# Side-chain swaps in a minibinder against a phosphotransferase IIB component

The target was the oligo-beta-mannoside-specific phosphotransferase enzyme IIB component from Bacillota: MKKILLACSAGMSTSLLVSRMEEEAKARGIDAEIWAVTQDHVPSEMERADVLLIGPQMHFLKDKFSEIAEELKIPLDVIDHMAYGRVDGKAVLNQALELLSA

The starting design was a 91-residue helical minibinder: SAAELARDTFMVMNIIAIAAQAARRFLKARAAKGEGGEAYKEYLSQKQFLKGEVEAIQMAIESLEKMGNPDYKLLIEILKTLKSILEKILQ

Structure prediction before any mutation:
């Protein structure tokens, strides 16, 4: 099971993005757990994640989270801002999967 | 294409909704910042989040400008106006 953590603000757009990523994973037969947390919960949730994707509003936290990601040996990146705004679950899932296969 | 413009109009409406929520949270936290140390920490947190939103909007503006498509002129103007409003709120 691939464990994909999103660091995003809570809201309808974040819930929809996770739902669309889950729909795409199911359609492709990919066994994935996908969830989102606010910035304060990211360090603790990273401990059980295989990859971290950071919402574009939180890009200023990338360096802080990179330090933790190096200790936990998980990849991270900032979600493509166009994919995030378009609520493009396929593109964001692909971004996560590319990091996992690197 | 007309489909791409519709998709990106929806994206801009999403950005507006997110920005409005971030501004409301910031203004509430700013009004409460003198009530104690936890209120001040919340104010600083919401201020940083709103600054991140301004930067995300600027990235969206740049991405749309790179397309070079005149049909996007109104969407770009809307985003620039939204950015300007948020910058004034942050002052």
């Amino acid at each position: 099971m691939k464990k994909i953590l999103l660091a995003c603000s809570a809201g309808m757009s974040t819930s929809l993005l996770v739902s669309r990523m889950e729909e795409e994973a199911k359609a492709r037969g990919i066994d994935a757990e996908i969830w989102a947390v606010t910035q304060d919960h990211v360090p603790s949730e990273m401990e059980r994640a295989d990859v971290l994707l950071i919402g574009p509003q939180m890009h200023f936290l990338k360096d802080k989270f990179s330090e933790i990601a190096e200790e936990l040996k998980i990849p991270l990146d900032v979600i493509d801002h166009m994919a995030y705004g378009r609520v493009d679950g396929k593109a964001v899932l692909n971004q996560a999967l590319e990091l996992l296969s690197a | 294409s007309a489909a791409e413009l519709a998709r990106d109009t929806f994206m801009v409406m999403n950005i507006i909704a997110i920005a409005a929520q971030a501004a409301r949270r910031f203004l509430k936290a700013r009004a409460a910042k003198g009530e104690g140390g936890e209120a001040y920490k919340e104010y600083l947190s919401q201020k940083q989040f709103l600054k991140g939103e301004v930067e995300a909007i600027q990235m969206a503006i740049e991405s749309l400008e790179k397309m070079g498509n005149p049909d996007y002129k109104l969407l770009i103007e809307i985003l620039k106006t939204l950015k300007s409003i948020l910058e004034k709120i942050l002052q």

The site comprised target residues S9 to S13 with nearby L16, the area around Q39, the stretch from P56 to F60, and a patch from H81 to V87. Binder helix 1 faced S13, M82, G85 and R86, while helix 2 ran along P56 to F60 and reached H81 and M82. All structures and binding outcomes described here came from computation, and none was measured.

## 1. M11Q and E53Y

Binder M11 lay against target M82, G85 and R86, and binder E53 hydrogen-bonded to target Q57. With M11Q and E53Y, computed binding went down relative to the start. The variant could not be placed reliably on the target. A polar glutamine may have suited methionine's niche poorly, but the two swaps were not separated.

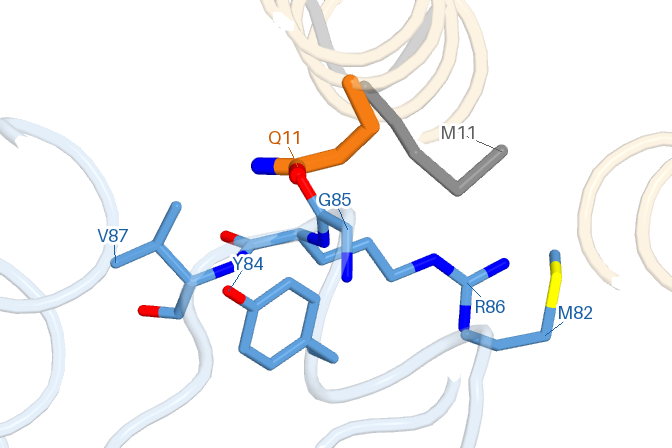
M11Q overlaid on the earlier pose near target M82, G85 and R86, with the old side chain gray, the new one orange and target residues blue. Throughout, dashed lines are the polar contacts of just the one model drawn; the description keeps to bonds found in a majority of the models.

## 2. R7E and F49E

This step put glutamates at binder R7, which touched the like-charged target R86, and F49, which rested on target Q57 and M58. The variant came out behind in the prediction. Its position was uncertain, so no contacts could explain the result, although burying a charge at position 49 could have been costly.

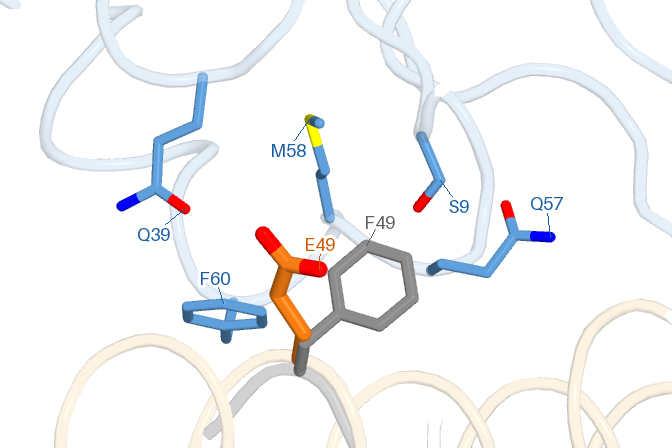
F49E beside target Q39, Q57, M58 and F60.

## 3. F49L

Binder F49, against target Q57 and M58, was swapped alone for leucine. Predicted affinity increased greatly, and the variant became the current lead. L49 nestled among target Q39, M58 and F60. On helix 1, binder I18 now met target S13, and binder R25 hydrogen-bonded to the backbone of target A10. A smaller hydrophobic side chain probably let both helices seat better.

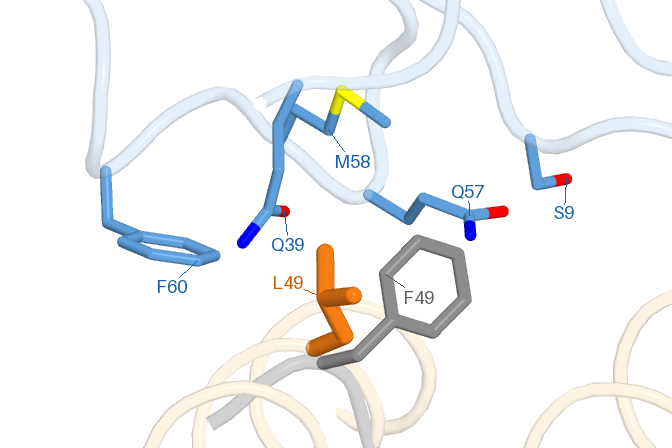
F49L among target Q39, Q57, M58 and F60.

## 4. F10Y

F10Y added a hydroxyl to a binder ring that only grazed target R86 and V87. The design was predicted to bind far more weakly than the current lead. Y10 made no lasting contact with the target, and the contacts did not explain so large a loss.

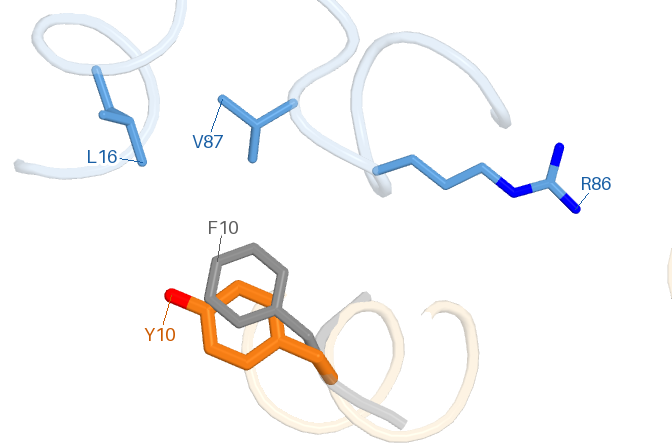
F10Y near target L16, R86 and V87.

## 5. N14M and E55D

Binder N14 hydrogen-bonded to target S13 and the G85 backbone, while binder E55 lay against target H59 and hydrogen-bonded to it. Together, N14M and E55D were predicted to diminish binding sharply. No dependable model of the complex emerged. Methionine lacks asparagine's hydrogen-bonding amide, and the shorter aspartate may have fallen short of H59, so either swap could have contributed.

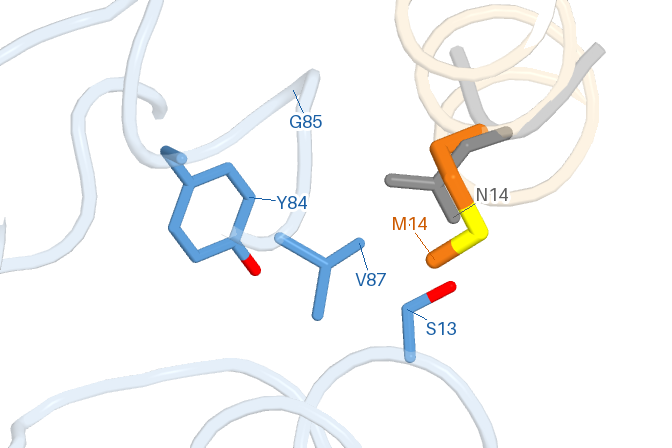
N14M overlaid on the earlier pose, with target S13, Y84, G85 and V87.

## 6. I18T and Q21W

Threonine replaced binder I18, which leaned on target S13, and tryptophan replaced binder Q21, which skimmed target A10 and G11. Predicted affinity decreased. T18 only brushed target S13 and Q57, W21 found no stable partner, and binder N14 lost its hydrogen bonds. The pair seemed to give up contacts without supplying replacements.

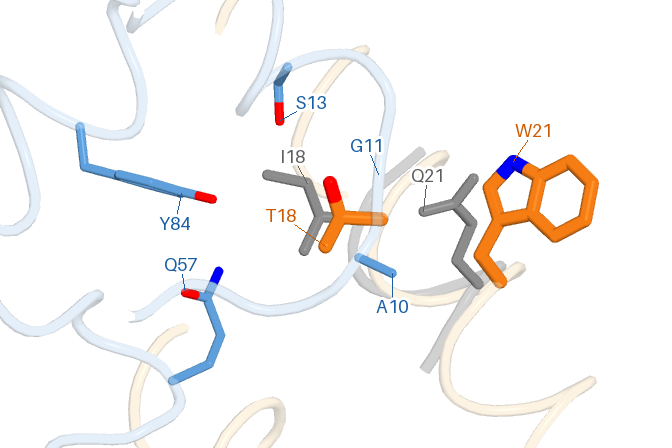
I18T and Q21W near target A10, G11, S13 and Q57.

## 7. A60I and L64F

A60I and L64F enlarged two binder residues that lightly touched target M82, with A60 also near target H81. Computed binding went down. Both new side chains pressed against M82, but the hydrogen bonds from binder N14 and R25 disappeared. Extra bulk on helix 2 may have tilted helix 1 away from its partners.

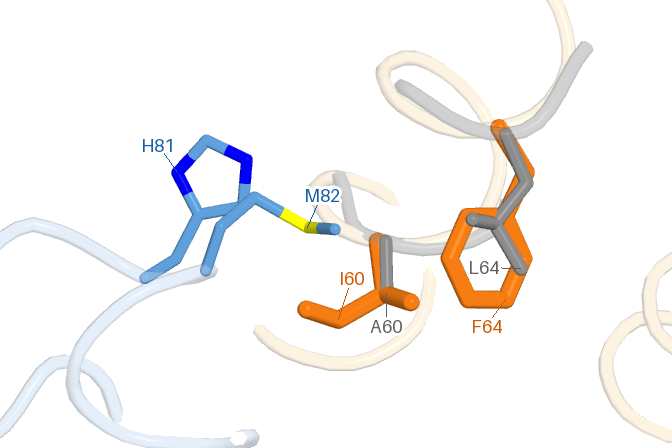
A60I and L64F beside target H81 and M82.

## 8. G52F and E53N

Binder G52 had glancing contact with target P56, Q57 and H59, as E53 did with Q57 in the current lead. The variant carrying G52F and E53N came out far behind in the prediction. It had no well-defined placement. A ring probably lacked room where glycine had faced the target, though an effect of E53N could not be excluded.

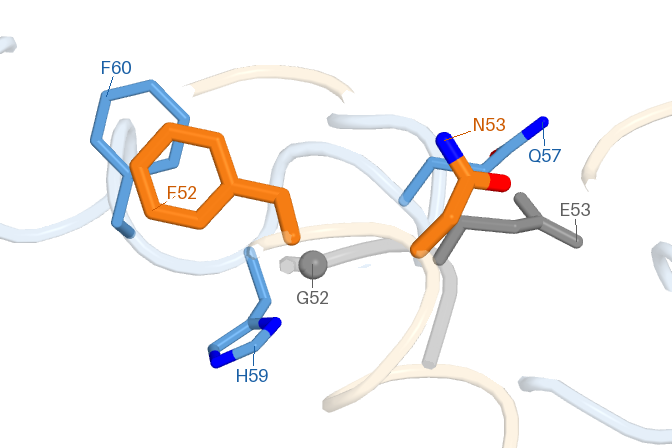
G52F and E53N facing target Q57, H59 and F60.

## 9. R25K and K73N

R25K altered the binder residue that hydrogen-bonded to the backbone of target A10, and K73N altered a helix 3 residue with no regular target contact. The result was predicted to bind more weakly. K25 scarcely reached A10, and N73 stayed off the interface. Losing arginine's reach and hydrogen bond was the likelier cause, although neither swap was tested alone.

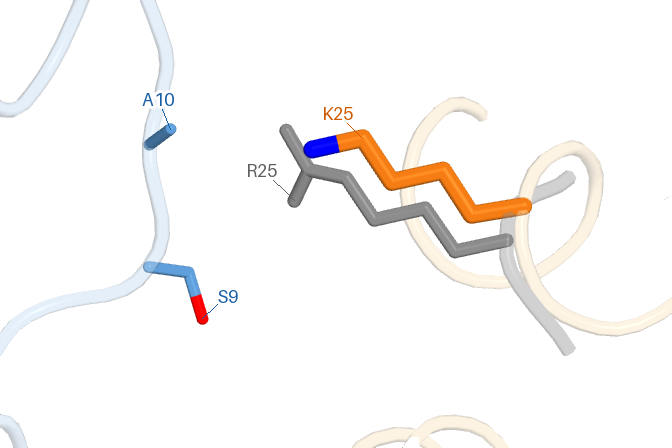
R25K next to target S9 and A10.

## 10. I18D and A56F

Binder I18, resting on target S13, became aspartate, and binder A56, resting on target P56, became phenylalanine. Computed binding went up, and both swaps joined F49L in the current lead.

D18 hydrogen-bonded to the backbone of target M12 and S13 and to the S13 side chain, while F56 spread across target P56, Q57, H81 and Y84. Binder F10 gained contact with target L16, and binder N14 lost its hydrogen bonds. Backbone NH groups and serine hydroxyls are good partners for a carboxylate, and the ring plausibly filled space that alanine had left open. The gain could have come from either swap or both.

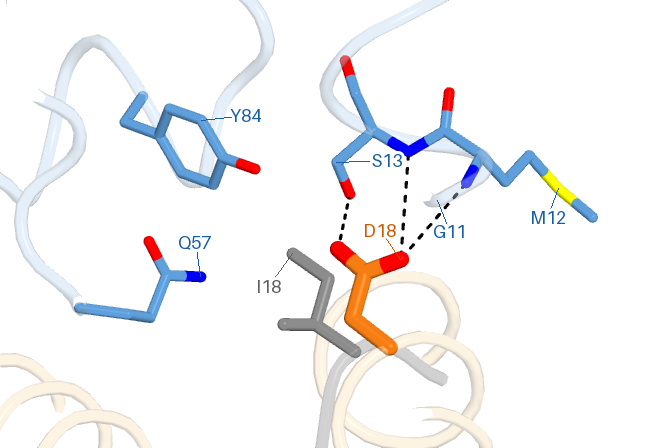
I18D beside target G11, M12 and S13.

## 11. N14M and L64F

Binder N14 now only brushed target M12, S13 and V87, and binder L64 sat against target M82. N14M with L64F left predicted affinity about the same, and neither was kept. M14 settled onto M12 and S13, while F64 stayed on M82. Unlike in step 5, asparagine had no hydrogen bonds to the target to lose and E55 was intact, which may explain the milder result.

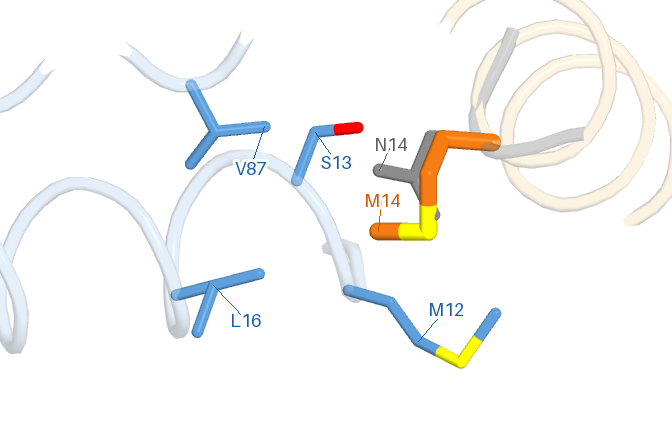
N14M near target M12, S13, L16 and V87.

## 12. R7E and E42K

Two binder residues sat near like charges, R7 against target R86 and E42 close to target D40. Reversing both, with R7E and E42K, was predicted to diminish binding. Neither formed a salt bridge: E7 hardly met R86, and K42 had no consistent target contact. Binder D18 also lost its bond to the backbone of target S13. Arginine's packing may have outweighed the repulsion, a reading consistent with step 2.

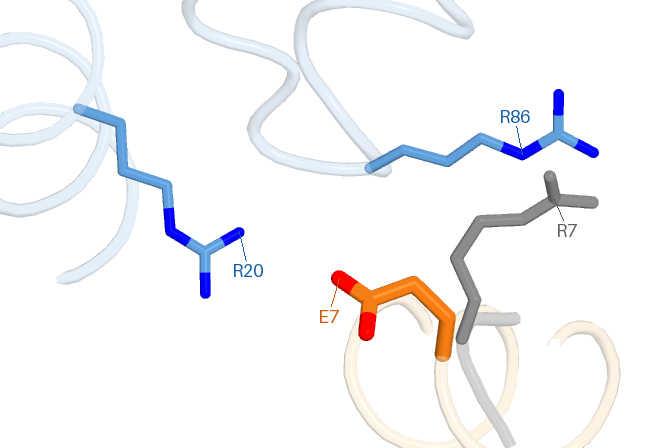
R7E with target R20 and R86.

## 13. F56Y

Tyrosine replaced binder F56, which contacted target P56, Q57, H81 and Y84. Computed binding held roughly level, so the current lead kept phenylalanine. Y56 touched the same residues, suggesting that the ring mattered more than the hydroxyl. Binder N14 regained its bond to the backbone of target G85, perhaps offsetting the backbone bonds that binder D18 lost.

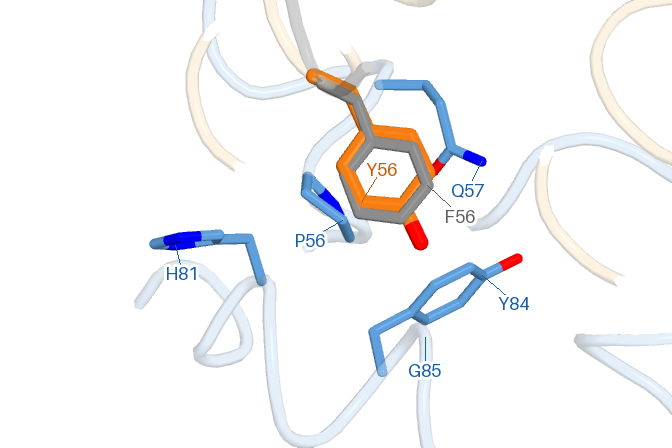
F56Y among target P56, Q57, H81 and Y84.

## 14. D8Y and E53L

Binder D8 formed a salt bridge with target R86, and binder E53 lay along target Q57 and hydrogen-bonded to it. After D8Y and E53L, predicted affinity decreased steeply. Y8 rested on target M82 and R86, and L53 on Q57, but the polar links were gone. Binder R7 also left R86, and binder D18 lost its backbone bonds. Packing apparently could not replace what one or both carboxylates had provided.

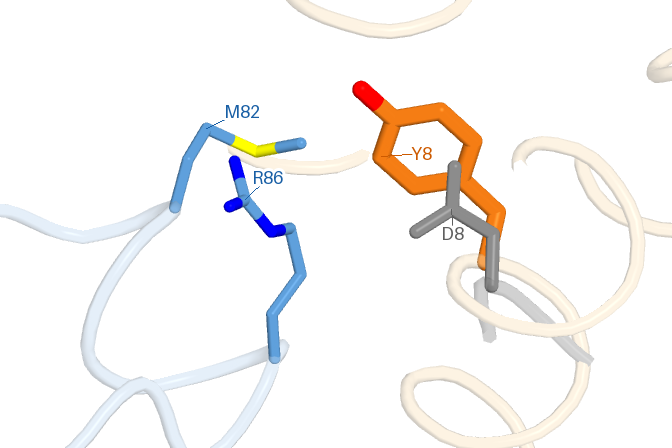
D8Y beside target M82 and R86.

## 15. F10G and A39G

Glycine replaced binder F10, which touched target L16, and binder A39, which lay off the interface. The variant came out about even in the prediction and was not carried forward. Neither glycine engaged the target, and binder D18 lost its backbone bonds. The L16 contact thus appeared dispensable, leaving the large penalty for tyrosine in step 4 unexplained.

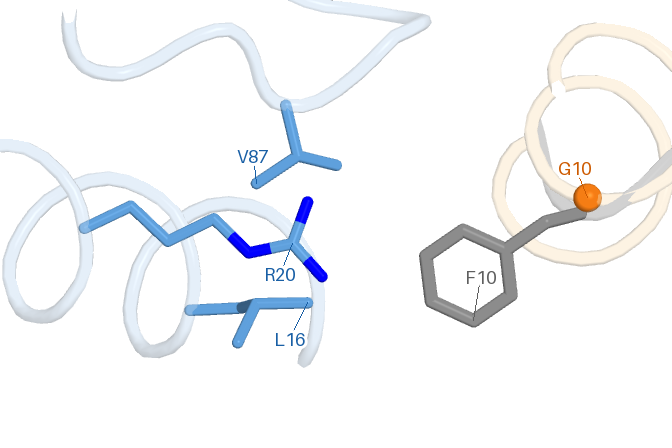
F10G near target L16, R20 and V87.

## 16. N14L and E53T

Binder N14, in faint contact with target M12, S13 and V87, became leucine, and binder E53, bonded to and lying along target Q57, became threonine. The pair was predicted to boost binding and entered the current lead. L14 fitted against M12 and V87, binder D18 gained contact with target G11, and T53 only grazed Q57. Matching leucine to hydrophobic neighbors probably outweighed the lost hydrogen bond, though threonine may also have helped.

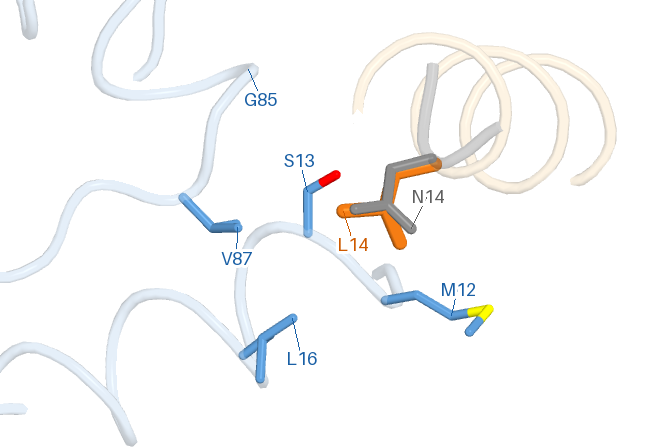
N14L among target M12, S13, L16 and V87.

## 17. D8K

D8K reversed the charge of the binder residue that formed a salt bridge with target R86. Computed binding went down sharply, and the current lead stood. K8 merely skimmed target M82, binder R7 and M11 came away from R86, and binder L14 left target V87. This single swap suggested that the salt bridge held the surrounding part of helix 1 in place, in keeping with step 14.

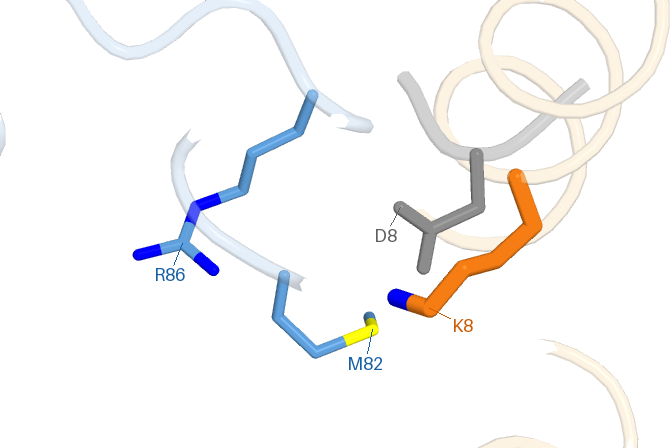
D8K beside target M82 and R86.

## The best design and what the predictions favor

The best design combined I18D, N14L, F49L, E53T and A56F. It was predicted to bind far more tightly than the start, with a confidently modelled interface.

Its sequence was: SAAELARDTFMVMLIIADAAQAARRFLKARAAKGEGGEAYKEYLSQKQLLKGTVEFIQMAIESLEKMGNPDYKLLIEILKTLKSILEKILQ

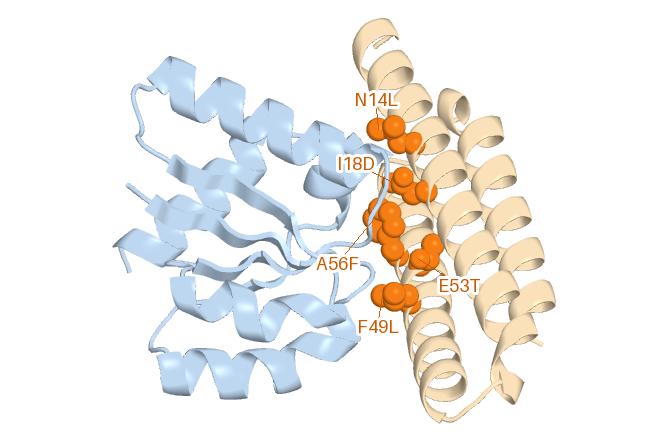
The whole final complex, with the target pale blue, the binder pale orange and side chains that differ from the start as orange spheres.

On binder helix 2, the predictions favored leucine over phenylalanine at position 49, against target Q39 and M58, the only gain traced to a single swap. They also favored an aromatic ring at 56, either phenylalanine or tyrosine, across target P56, Q57, H81 and Y84. Binder E55 bonded to target H59 in the best design, whereas the bond from position 53 appeared expendable. Binder S45, Q48, M59 and S63 added contacts with target Q39, F60, H81 and M82 but were never varied.

On helix 1, the clearest preference was for aspartate at 8, opposite target R86. Paired swaps gave less direct support to arginine at 7 and methionine at 11 around R86, leucine at 14 against target M12 and V87, aspartate at 18 beside target G11 to S13, and arginine at 25 reaching the backbone of target A10.

The predictions disfavored lysine at binder position 8 and tyrosine at 10. With the caution due to paired swaps, they also argued against bulk at 52 or 60, a charge at 49, and reversing a binder charge merely because a like charge lay nearby.